The surface this antibody Fv covers on its target, an antibiotic biosynthesis monooxygenase from Pseudomonadota, is made of helices, strands and short loop segments, with nonpolar side chains lying among polar and charged ones.

Target sequence: MIIVAGYLTVDPGQLTTFERAIAEVVDTVRKEDGCLHYSVLAEDRERGRINVTEVWRDQAAVDTHLAQPWIKDLFARVLPLIKSTDAPIYEVVGVRERHG

Starting antibody: VH: QVQLLESGGKLVKPGGSLRLSCAASGFTFSNFLMIWIRQAPGKGLEWISYIRHRDGKKIYADSLMGRFTISRDNAKNSLYLQMNSLRTEDTAVYYCARGLFLYYLGGVLLFRIDHWGQGTLVTVSS VL: DIVMTQSPLSLPVTPGEPASISCRSSQSSEFFDEYSQLEWYLQKPGQSPQLLIYLVEVRYSGVPDRFSGSGSGTDFTLKISRVEAEDAGVYYCMQFYNKLLTFGGGTKVEIK

Modelled complex:
């Protein structure tokens, strides 16, 4: 299981443009086989801070996601808007129930 | 305004050591990859090293053969280059630079060097 | 190891005329865009380098639209549609590939 969790920052004036690009694909991504969670949402609009959380079942699900025909167009639209990033990828060795 | 200010460049004899510093301001230093690039007199740009912000992973150009060490202090918004066993070929202007780095799902999607300092001159001569 | 070859080495240009600079990488682009991390930098006389283009064709903030980048595979081009006096300097391409940064040798653009 693979997790992306963290933040992106865009110029505040470009936040709506970023959100439109994500909104066009979000429902498609959430229906992909192996997409367990997908959320890319503004956290602080005044600073252009965006929360990123994605959960993928395995590497094969990730590879299929990145091979989608619309992925290049999405990246071409959003990558120029990004000022900074702090969204690492985690390899998950297990899932446990919360105690308490 | 993003500012990067290198310091520590001076005349050093072959075989000597020197530590360069770069003071950063105007951005969240801990969110950016930091880079050293040099330019010998009358020559082109040569990448030396970068250090990733999150895990501190250091990548070096092969030509340095372990003589240089990059480091950063996020609390002081500072980047460093420790240079040992200096040679005349190390004579150059040394630039501090800021890199934007996005790693996504097994690949690097974005790497760009969007701000450069003014440079500090290191001269290695007898 | 990657070698980035730029041509021409020197390019005298009359103001108002177009200019074209070529960059060739010894490493071909991979199938996926992650390997198309090609960038263009300008170093004006007496100044530090500045970013012009990244991701082959994307202009950095504040870069005039007379600058455009193109290319794929091993061959990339920077074009200036109408050269201005302030465009004088040395232009460098740079490729990020397999964790390493490699600069081209530079193209000196001179305004006549």
């Amino acid at each position: 299981m693979i997790i992306v969790a963290g933040y992106l920052t865009v110029d505040p004036g470009q936040l709506t443009t970023f959100e439109r690009a994500i909104a066009e694909v979000v429902d498609t991504v959430r229906k992909e086989d192996g997409c367990l969670h997908y959320s890319v949402l503004a956290e602080d609009r005044e600073r252009g801070r965006i929360n990123v959380t994605e959960v993928w079942r395995d590497q094969a699900a990730v590879d299929t996601h990145l091979a989608q025909p619309w992925i290049k167009d999405l990246f071409a639209r959003v990558l120029p808007l990004i000022k900074s990033t702090d969204a690492p990828i985690y390899e998950v060795v297990g899932v446990r129930e919360r105690h308490g | 305004q993003v500012q990067l200010l290198e310091s520590g460049g001076k005349l050093v004899k072959p075989g000597g050591s020197l530590r360069l510093s770069c003071a950063a301001s105007g951005f969240t230093f801990s969110n950016f990859l930091m880079i050293w690039i040099r330019q010998a007199p009358g020559k082109g740009l040569e990448w030396i090293s970068y250090i990733r912000h999150r895990d501190g992973k250091k990548i070096y150009a092969d030509s340095l053969m372990g003589r240089f060490t990059i480091s950063r202090d996020n609390a002081k918004n500072s980047l460093y280059l420790q240079m040992n066993s200096l040679r005349t070929e190390d004579t150059a202007v040394y630039y501090c630079a800021r890199g934007l780095f996005l790693y996504y799902l097994g690949g690097v999607l974005l790497f760009r060097i969007d701000h450069w300092g003014q440079g500090t001159l290191v001269t290695v001569s007898s | 190891d990657i070698v980035m070859t730029q041509s021409p080495l020197s390019l005298p240009v009359t103001p108002g005329e177009p200019a074209s600079i070529s960059c060739r990488s010894s490493q071909s682009s991979e199938f996926f865009d992650e390997y198309s991390q090609l960038e263009w930098y300008l170093q004006k006389p007496g100044q530090s380098p500045q970013l012009l283009i990244y991701l082959v064709e994307v202009r950095y903030s504040g870069v005039p639209d007379r600058f455009s980048g193109s290319g794929s595979g091993t061959d990339f081009t920077l074009k200036i549609s109408r050269v201005e006096a302030e465009d004088a300097g040395v232009y460098y391409c740079m490729q990020f590939y397999n964790k390493l940064l490699t600069f081209g040798g530079g193209t000196k653009v001179e305004i006549k």

Every structure and outcome here comes from a computer prediction, with nothing measured in the laboratory. Numbering runs sequentially along each chain rather than by an antibody scheme. Antibody residues are marked heavy or light, and all others belong to the target. Each mutant is made from and compared with the template, the best design so far.

What happens with heavy N31H and heavy L102F?

Computed binding is about unchanged, so the template stays. In CDR-H3, heavy Leu102 rests against target Thr85, while the larger phenylalanine also reaches Leu8, Leu79 and Ile82. Heavy residue 31, in CDR-H1, only grazes the target in either form. The added nonpolar contact brings no net gain, which the contacts do not explain.

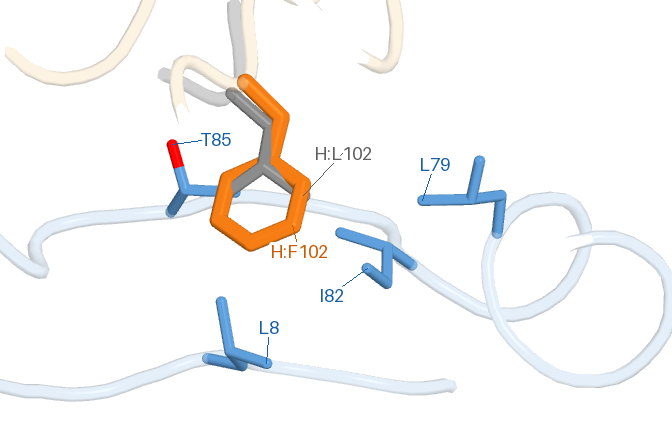
Heavy L102F, with the old side chain gray, the new one orange, and target Leu8, Leu79, Ile82 and Thr85 blue. Dashes in these pictures mark polar contacts in a single prediction; the discussion ignores those that don't recur across predictions.

How does a mutant with heavy Y104F and light Y54D fare?

It is computed to be unfavorable and is dropped. In the template, heavy Tyr104 of CDR-H3 hydrogen-bonds to target Glu54 and His65, and light Tyr54, a framework residue, lies against Pro80 and bonds to its backbone. Both edits remove a tyrosine hydroxyl, a plausible cost, though the mutant cannot be placed reliably on the target.

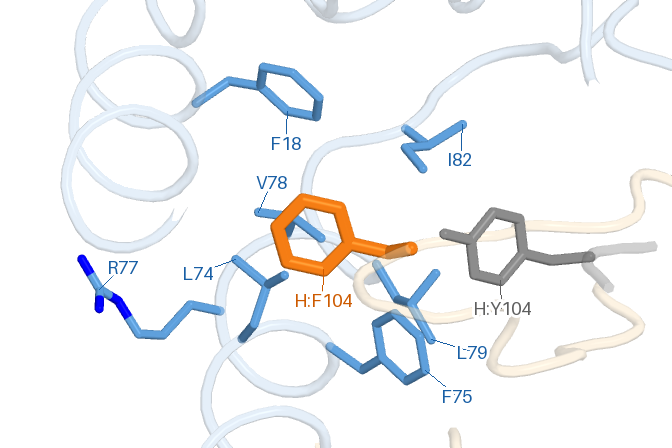
Heavy Y104F, with the mutant laid onto the template's pose, near target Phe18, Leu74, Phe75, Val78, Leu79 and Ile82.

What follows from pairing heavy F32Y with heavy L109D?

The pair is expected to reduce affinity sharply. Heavy Leu109 in CDR-H3 covers the target's helical Phe75 and Leu79, whereas heavy Phe32 in CDR-H1 only brushes Lys83 and Ser84. No dependable structure emerges, but a carboxylate facing that oily patch is the likelier culprit.

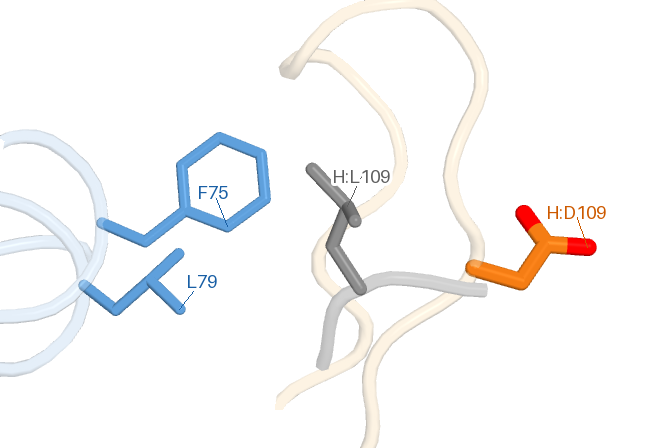
Heavy L109D beside target Phe75 and Leu79.

Do heavy L102Q and light F31A help or hurt?

They are expected to hurt badly. Glutamine puts a polar amide where heavy Leu102 meets target Thr85, and alanine removes the CDR-L1 ring that skims Lys72. Nonpolar target residues near heavy position 102 may suit an amide poorly, although the mutant's own contacts are uncertain.

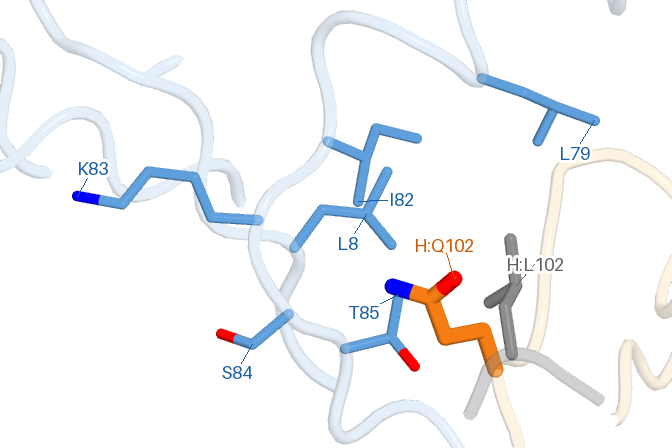
Heavy L102Q with target Leu8, Leu79 and Ile82 through Thr85.

What is the effect of heavy F32G with heavy F101T?

Computed binding goes down. Heavy residue 101 keeps its hydrogen bond to target Thr85, since that bond uses its backbone. Glycine gives up the faint contacts of heavy Phe32, while light Phe32 gains contact with Ile71. The lost rings may support the antibody's loops, but the contacts alone offer little explanation.

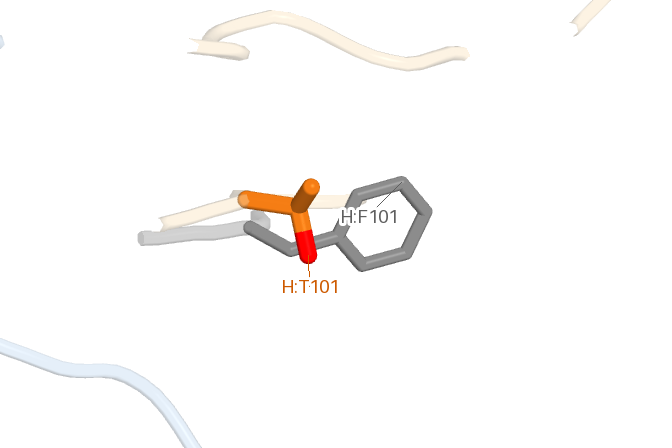
Heavy F101T, with no target residue close enough to be drawn.

How do heavy R54H and light V58N compare with the template?

Predicted affinity is much the same, and neither is kept. Histidine in CDR-H2 loses the arginine's salt bridge to target Asp86 and its contact with Pro88. In CDR-L2, asparagine sits against Pro80 as valine does. Heavy Leu110 newly meets Leu79 and Ile82, so the salt bridge may be either compensated or worth little.

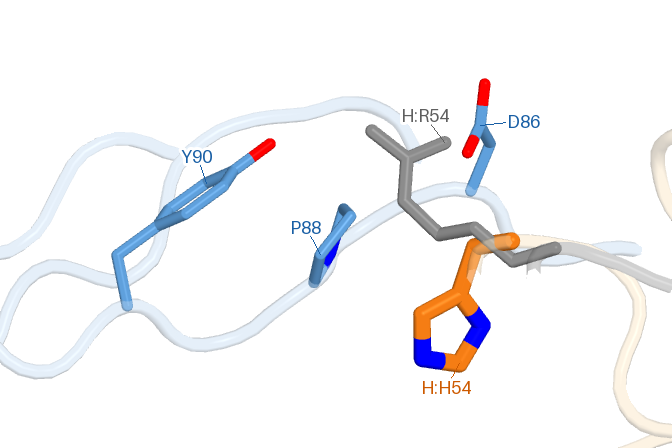
Heavy R54H near target Asp86, Pro88 and Tyr90.

What comes of heavy F32H together with light L55Q?

This mutant is far less likely to bind, by the model, and its position on the target is unresolved. Light Leu55 in CDR-L2 normally touches target Leu79, a nonpolar pairing that glutamine would probably weaken. Replacing heavy Phe32, at the fringe by Lys83 and Ser84, may also contribute.

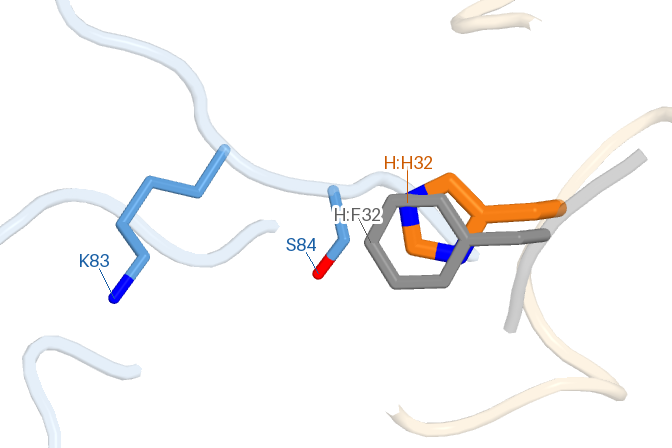
Heavy F32H beside target Lys83 and Ser84.

What if heavy R54H comes with heavy L100V?

The combination is computed to be neutral, leaving the template as it is. Heavy His54 touches target Pro88 but lacks the salt bridge. In CDR-H3, the shorter valine holds Lys83 and releases Ser84. New contacts may balance these losses: heavy His53 hydrogen-bonds to Thr85, and heavy Leu110 settles against Leu79 and Ile82.

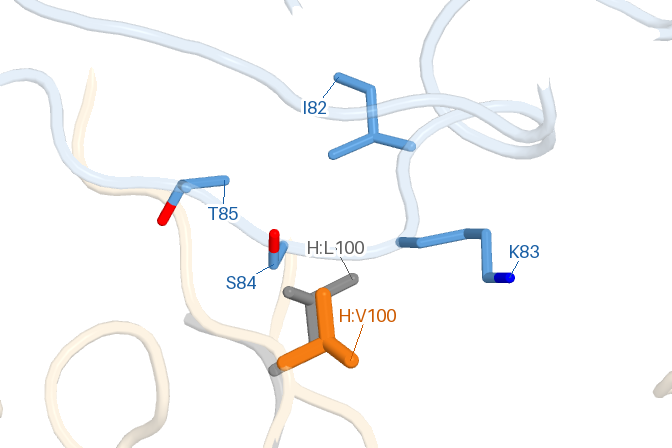
Heavy L100V along target Ile82, Lys83, Ser84 and Thr85.

How does the design respond to heavy Y103N and heavy G107I, both in CDR-H3?

Computed binding goes up greatly, and this mutant becomes the template. Where glycine has no stable contact, heavy Ile107 lies against Leu66 on a target helix. Heavy Asn103 gives up the tyrosine's contact with Ile89 and just grazes Ala87. Heavy Tyr104 now also presses on His65, and heavy Leu110 on Leu79 and Ile82. Isoleucine may both bury nonpolar surface and stiffen the loop, but the credit belongs to the pair.

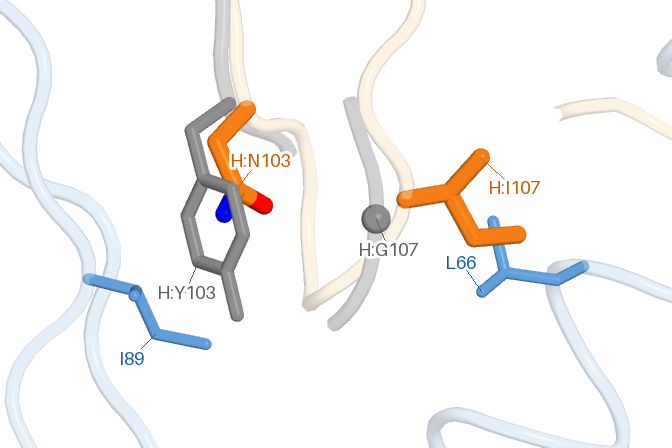
Heavy Y103N and G107I with target Leu66 and Ile89.

What do heavy G99A and heavy L102F do to this template?

They are expected to enhance affinity, and both are carried forward. Heavy Phe102 again extends beyond target Thr85 to Leu8, Leu79 and Ile82, nonpolar partners suited to a ring. Heavy residue 99 makes no lasting contact in either form, and light Tyr54 stops resting on Pro80. Because L102F gives no gain alongside heavy N31H, any benefit may depend on the surrounding loop, or come from alanine restraining it.

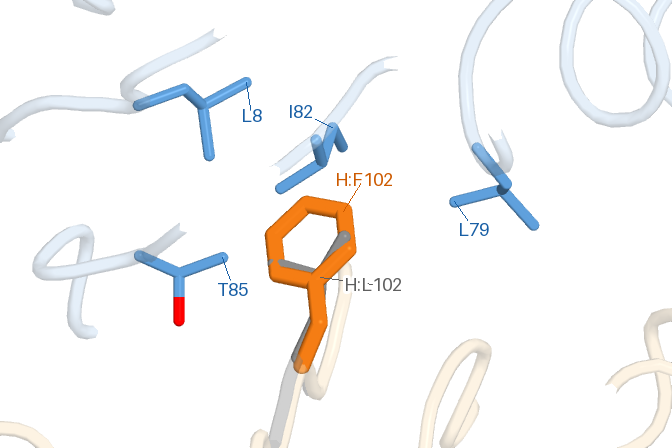
Heavy L102F among target Leu8, Leu79, Ile82 and Thr85.

Where do heavy L100V, light E34D and light E57S lead?

The set is computed to be favorable and joins the template. Valine keeps target Lys83 but lets go of Ile82 and Ser84. Light Asp34 in CDR-L1 comes just within reach of the oppositely charged Lys72, while light residue 57 in CDR-L2 has no steady partner either way. Heavy His53 gains a hydrogen bond to the Thr85 backbone. That bond may help, though no single edit clearly accounts for the gain.

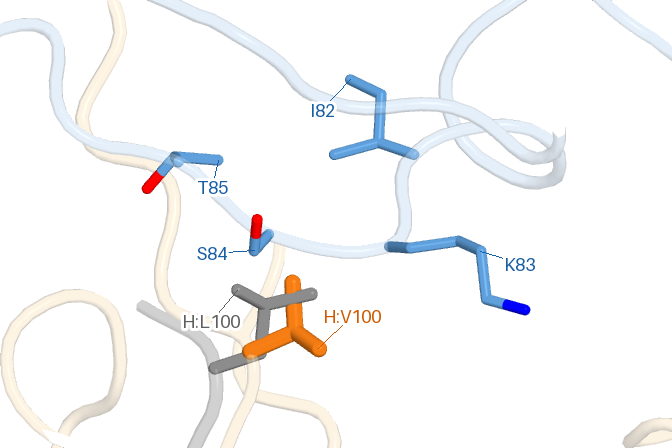
Heavy L100V next to target Ile82 through Thr85.

What results from heavy N31H with heavy L105S?

Computed binding goes down steeply. Heavy Leu105 in CDR-H3 nestles among target Val4, Trp56, Val62 and Leu66. Serine retains only Val62 of these, adding a hydrogen bond to Gln59, and neighboring heavy Tyr104 loses its bond to His65 and its contact with Phe75. Heavy His31 now leans on Asp86, but the new polar contacts apparently cannot repay a vacated hydrophobic pocket.

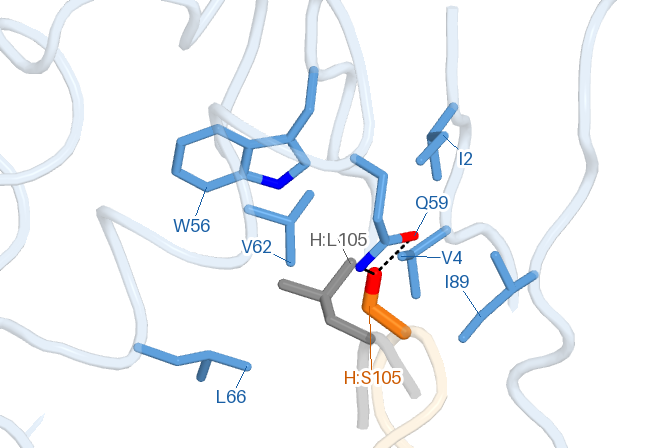
Heavy L105S with target residues including Val4, Trp56, Gln59, Val62 and Leu66.

How do heavy F102S and light F32Q turn out?

They are computed to be strongly unfavorable. Serine abandons target Leu8, Leu79 and Ile82 and scarcely reaches Thr85. In CDR-L1, glutamine loses the hold that light Phe32 has on Ile71, Lys72 and Phe75. Light Tyr35 picks up Phe75, seemingly too little to replace the surface those rings bury.

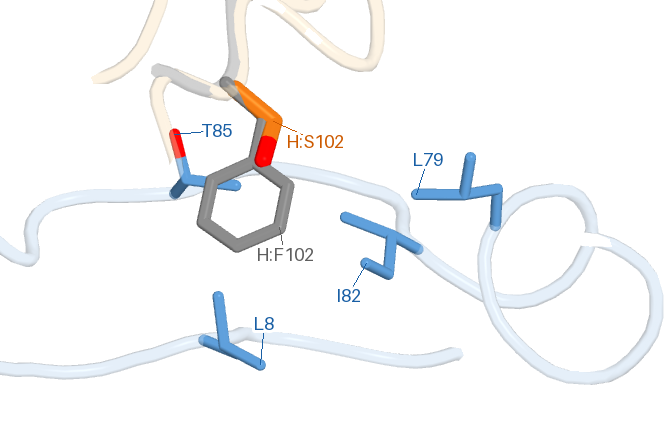
Heavy F102S facing target Leu8, Leu79, Ile82 and Thr85.

What about heavy N103Y with heavy I107Y?

By the model, this mutant is less likely to bind. The restored heavy Tyr103 regains target Ile89, heavy Tyr107 meets Leu66 as isoleucine does, and light Tyr54 returns to Pro80. These contacts do not explain the decline, though the bulkier side chains may fit the loop less comfortably.

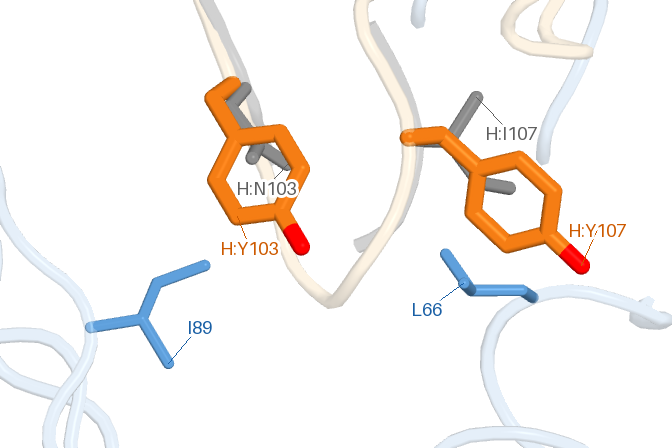
Heavy N103Y and I107Y with target Leu66 and Ile89.

Which way do heavy Y104A and light L55F move the prediction?

They are expected to reduce affinity greatly. Alanine strips away the hydrogen bonds to target Glu54 and His65 and the ring's contact with Phe75, leaving a faint touch on Leu66. Light Phe55 keeps Leu79 and adds Pro80, so the missing tyrosine is the more probable cause.

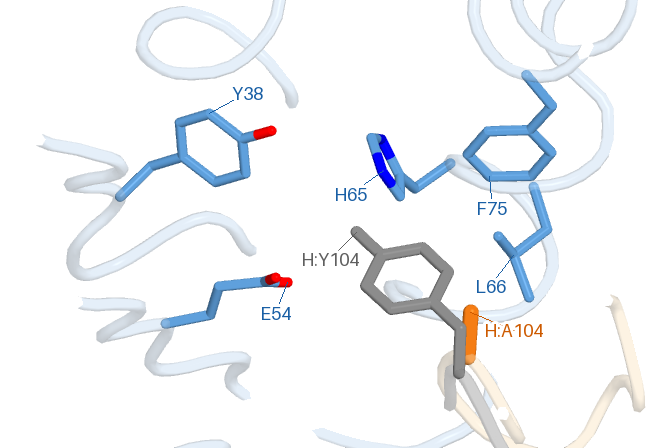
Heavy Y104A amid target Tyr38, Glu54, His65, Leu66 and Phe75.

What is the outcome of heavy F102E plus heavy G106R?

The pair is expected to hurt severely, and no trustworthy complex is predicted. Glutamate would bring charge into the patch formed by target Leu8, Leu79 and Ile82, where shedding its water is costly. Arginine adds bulk and charge where heavy Gly106 passes close to Ile89. Either could disrupt the fit of CDR-H3.

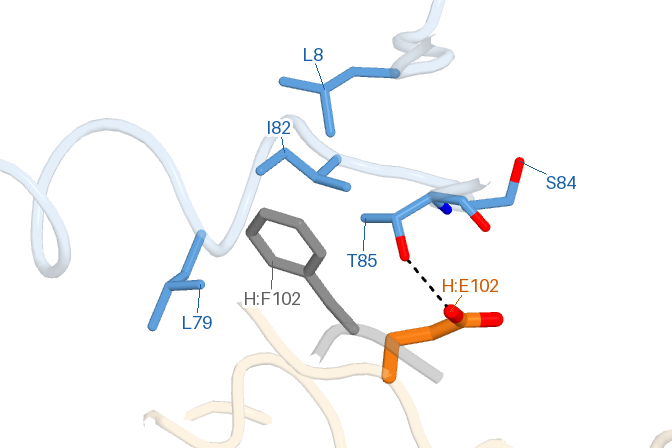
Heavy F102E near target Leu8, Leu79, Ile82, Ser84 and Thr85.

How does heavy F102Y fare with light Y35I?

Computed binding holds about level, and the template is retained. Heavy Tyr102 covers target Leu8, Leu79, Ile82 and Thr85 just as phenylalanine does, suggesting that the site tolerates a hydroxyl if the ring remains. In CDR-L1, isoleucine trades Leu79 for Phe75, another nonpolar partner.

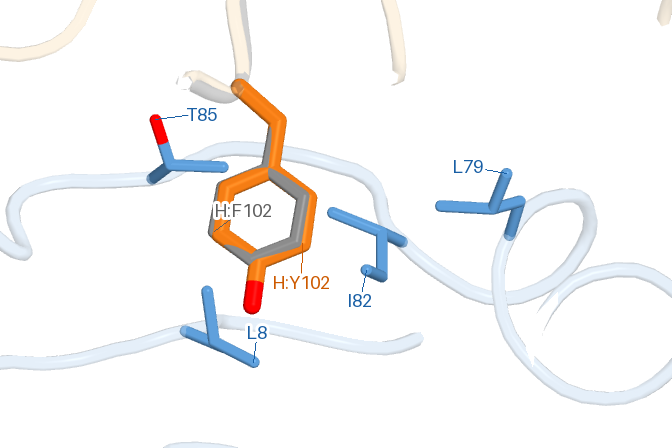
Heavy F102Y beside target Leu8, Leu79, Ile82 and Thr85.

What happens when heavy F32Y accompanies heavy Y104W?

The mutant is far less likely to bind, by the model, and is set aside. Tryptophan still hydrogen-bonds to target Glu54, keeps Leu66 and Phe75 and reaches Ile71, but it loses His65. Heavy Tyr32 stays on Ser84 and adds a bond to the Lys83 backbone. The larger indole probably cannot reproduce tyrosine's fit between Glu54 and His65.

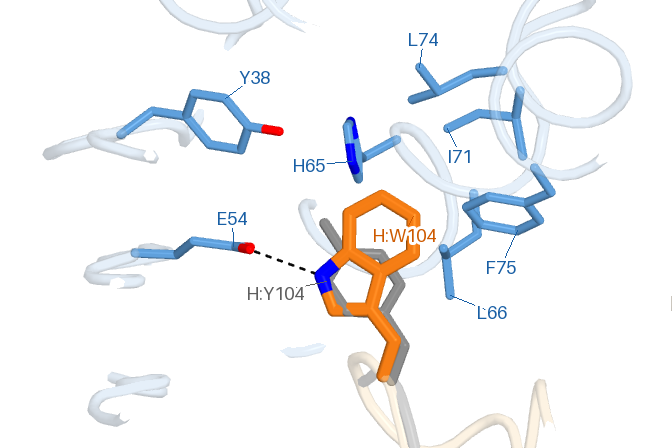
Heavy Y104W with target residues including Glu54, His65, Leu66, Ile71 and Phe75.

The best design overall carries heavy G99A, L100V, L102F, Y103N and G107I with light E34D and E57S. It is predicted to bind far better than the starting antibody, through a confidently modelled interface.

Final antibody: VH: QVQLLESGGKLVKPGGSLRLSCAASGFTFSNFLMIWIRQAPGKGLEWISYIRHRDGKKIYADSLMGRFTISRDNAKNSLYLQMNSLRTEDTAVYYCARAVFFNYLGIVLLFRIDHWGQGTLVTVSS VL: DIVMTQSPLSLPVTPGEPASISCRSSQSSEFFDDYSQLEWYLQKPGQSPQLLIYLVSVRYSGVPDRFSGSGSGTDFTLKISRVEAEDAGVYYCMQFYNKLLTFGGGTKVEIK

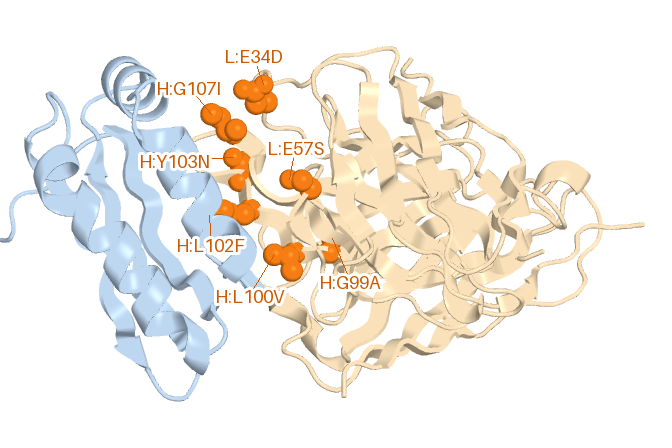
The whole final complex, with the target pale blue, the antibody pale orange and the side chains that differ from the start as orange spheres.

Against this target, the predictions favor a largely hydrophobic CDR-H3 with well-placed hydrogen bonds. They prefer tyrosine at heavy 104, joining target Glu54 and His65, and leucine at heavy 105, in the pocket around Val4 and Trp56. Phenylalanine or tyrosine suits heavy 102, over Leu8, Leu79 and Ile82, and heavy Ile107 on Leu66 is favored together with heavy Asn103. Heavy Leu109 and Leu110 and light Phe32 and Leu55 cover the nonpolar surface around target Phe75 and Leu79. Heavy His53, Phe101 and Arg112 supply hydrogen bonds along the stretch from target Ile82 to Thr85, while the salt bridge from heavy Arg54 appears dispensable.

Since the edits come in groups, each positional lesson is an inference. The predictions argue against replacing heavy Tyr104, even with another aromatic residue, and against charged or nonaromatic polar side chains at heavy 102, 105 and 109 or light 32 and 55.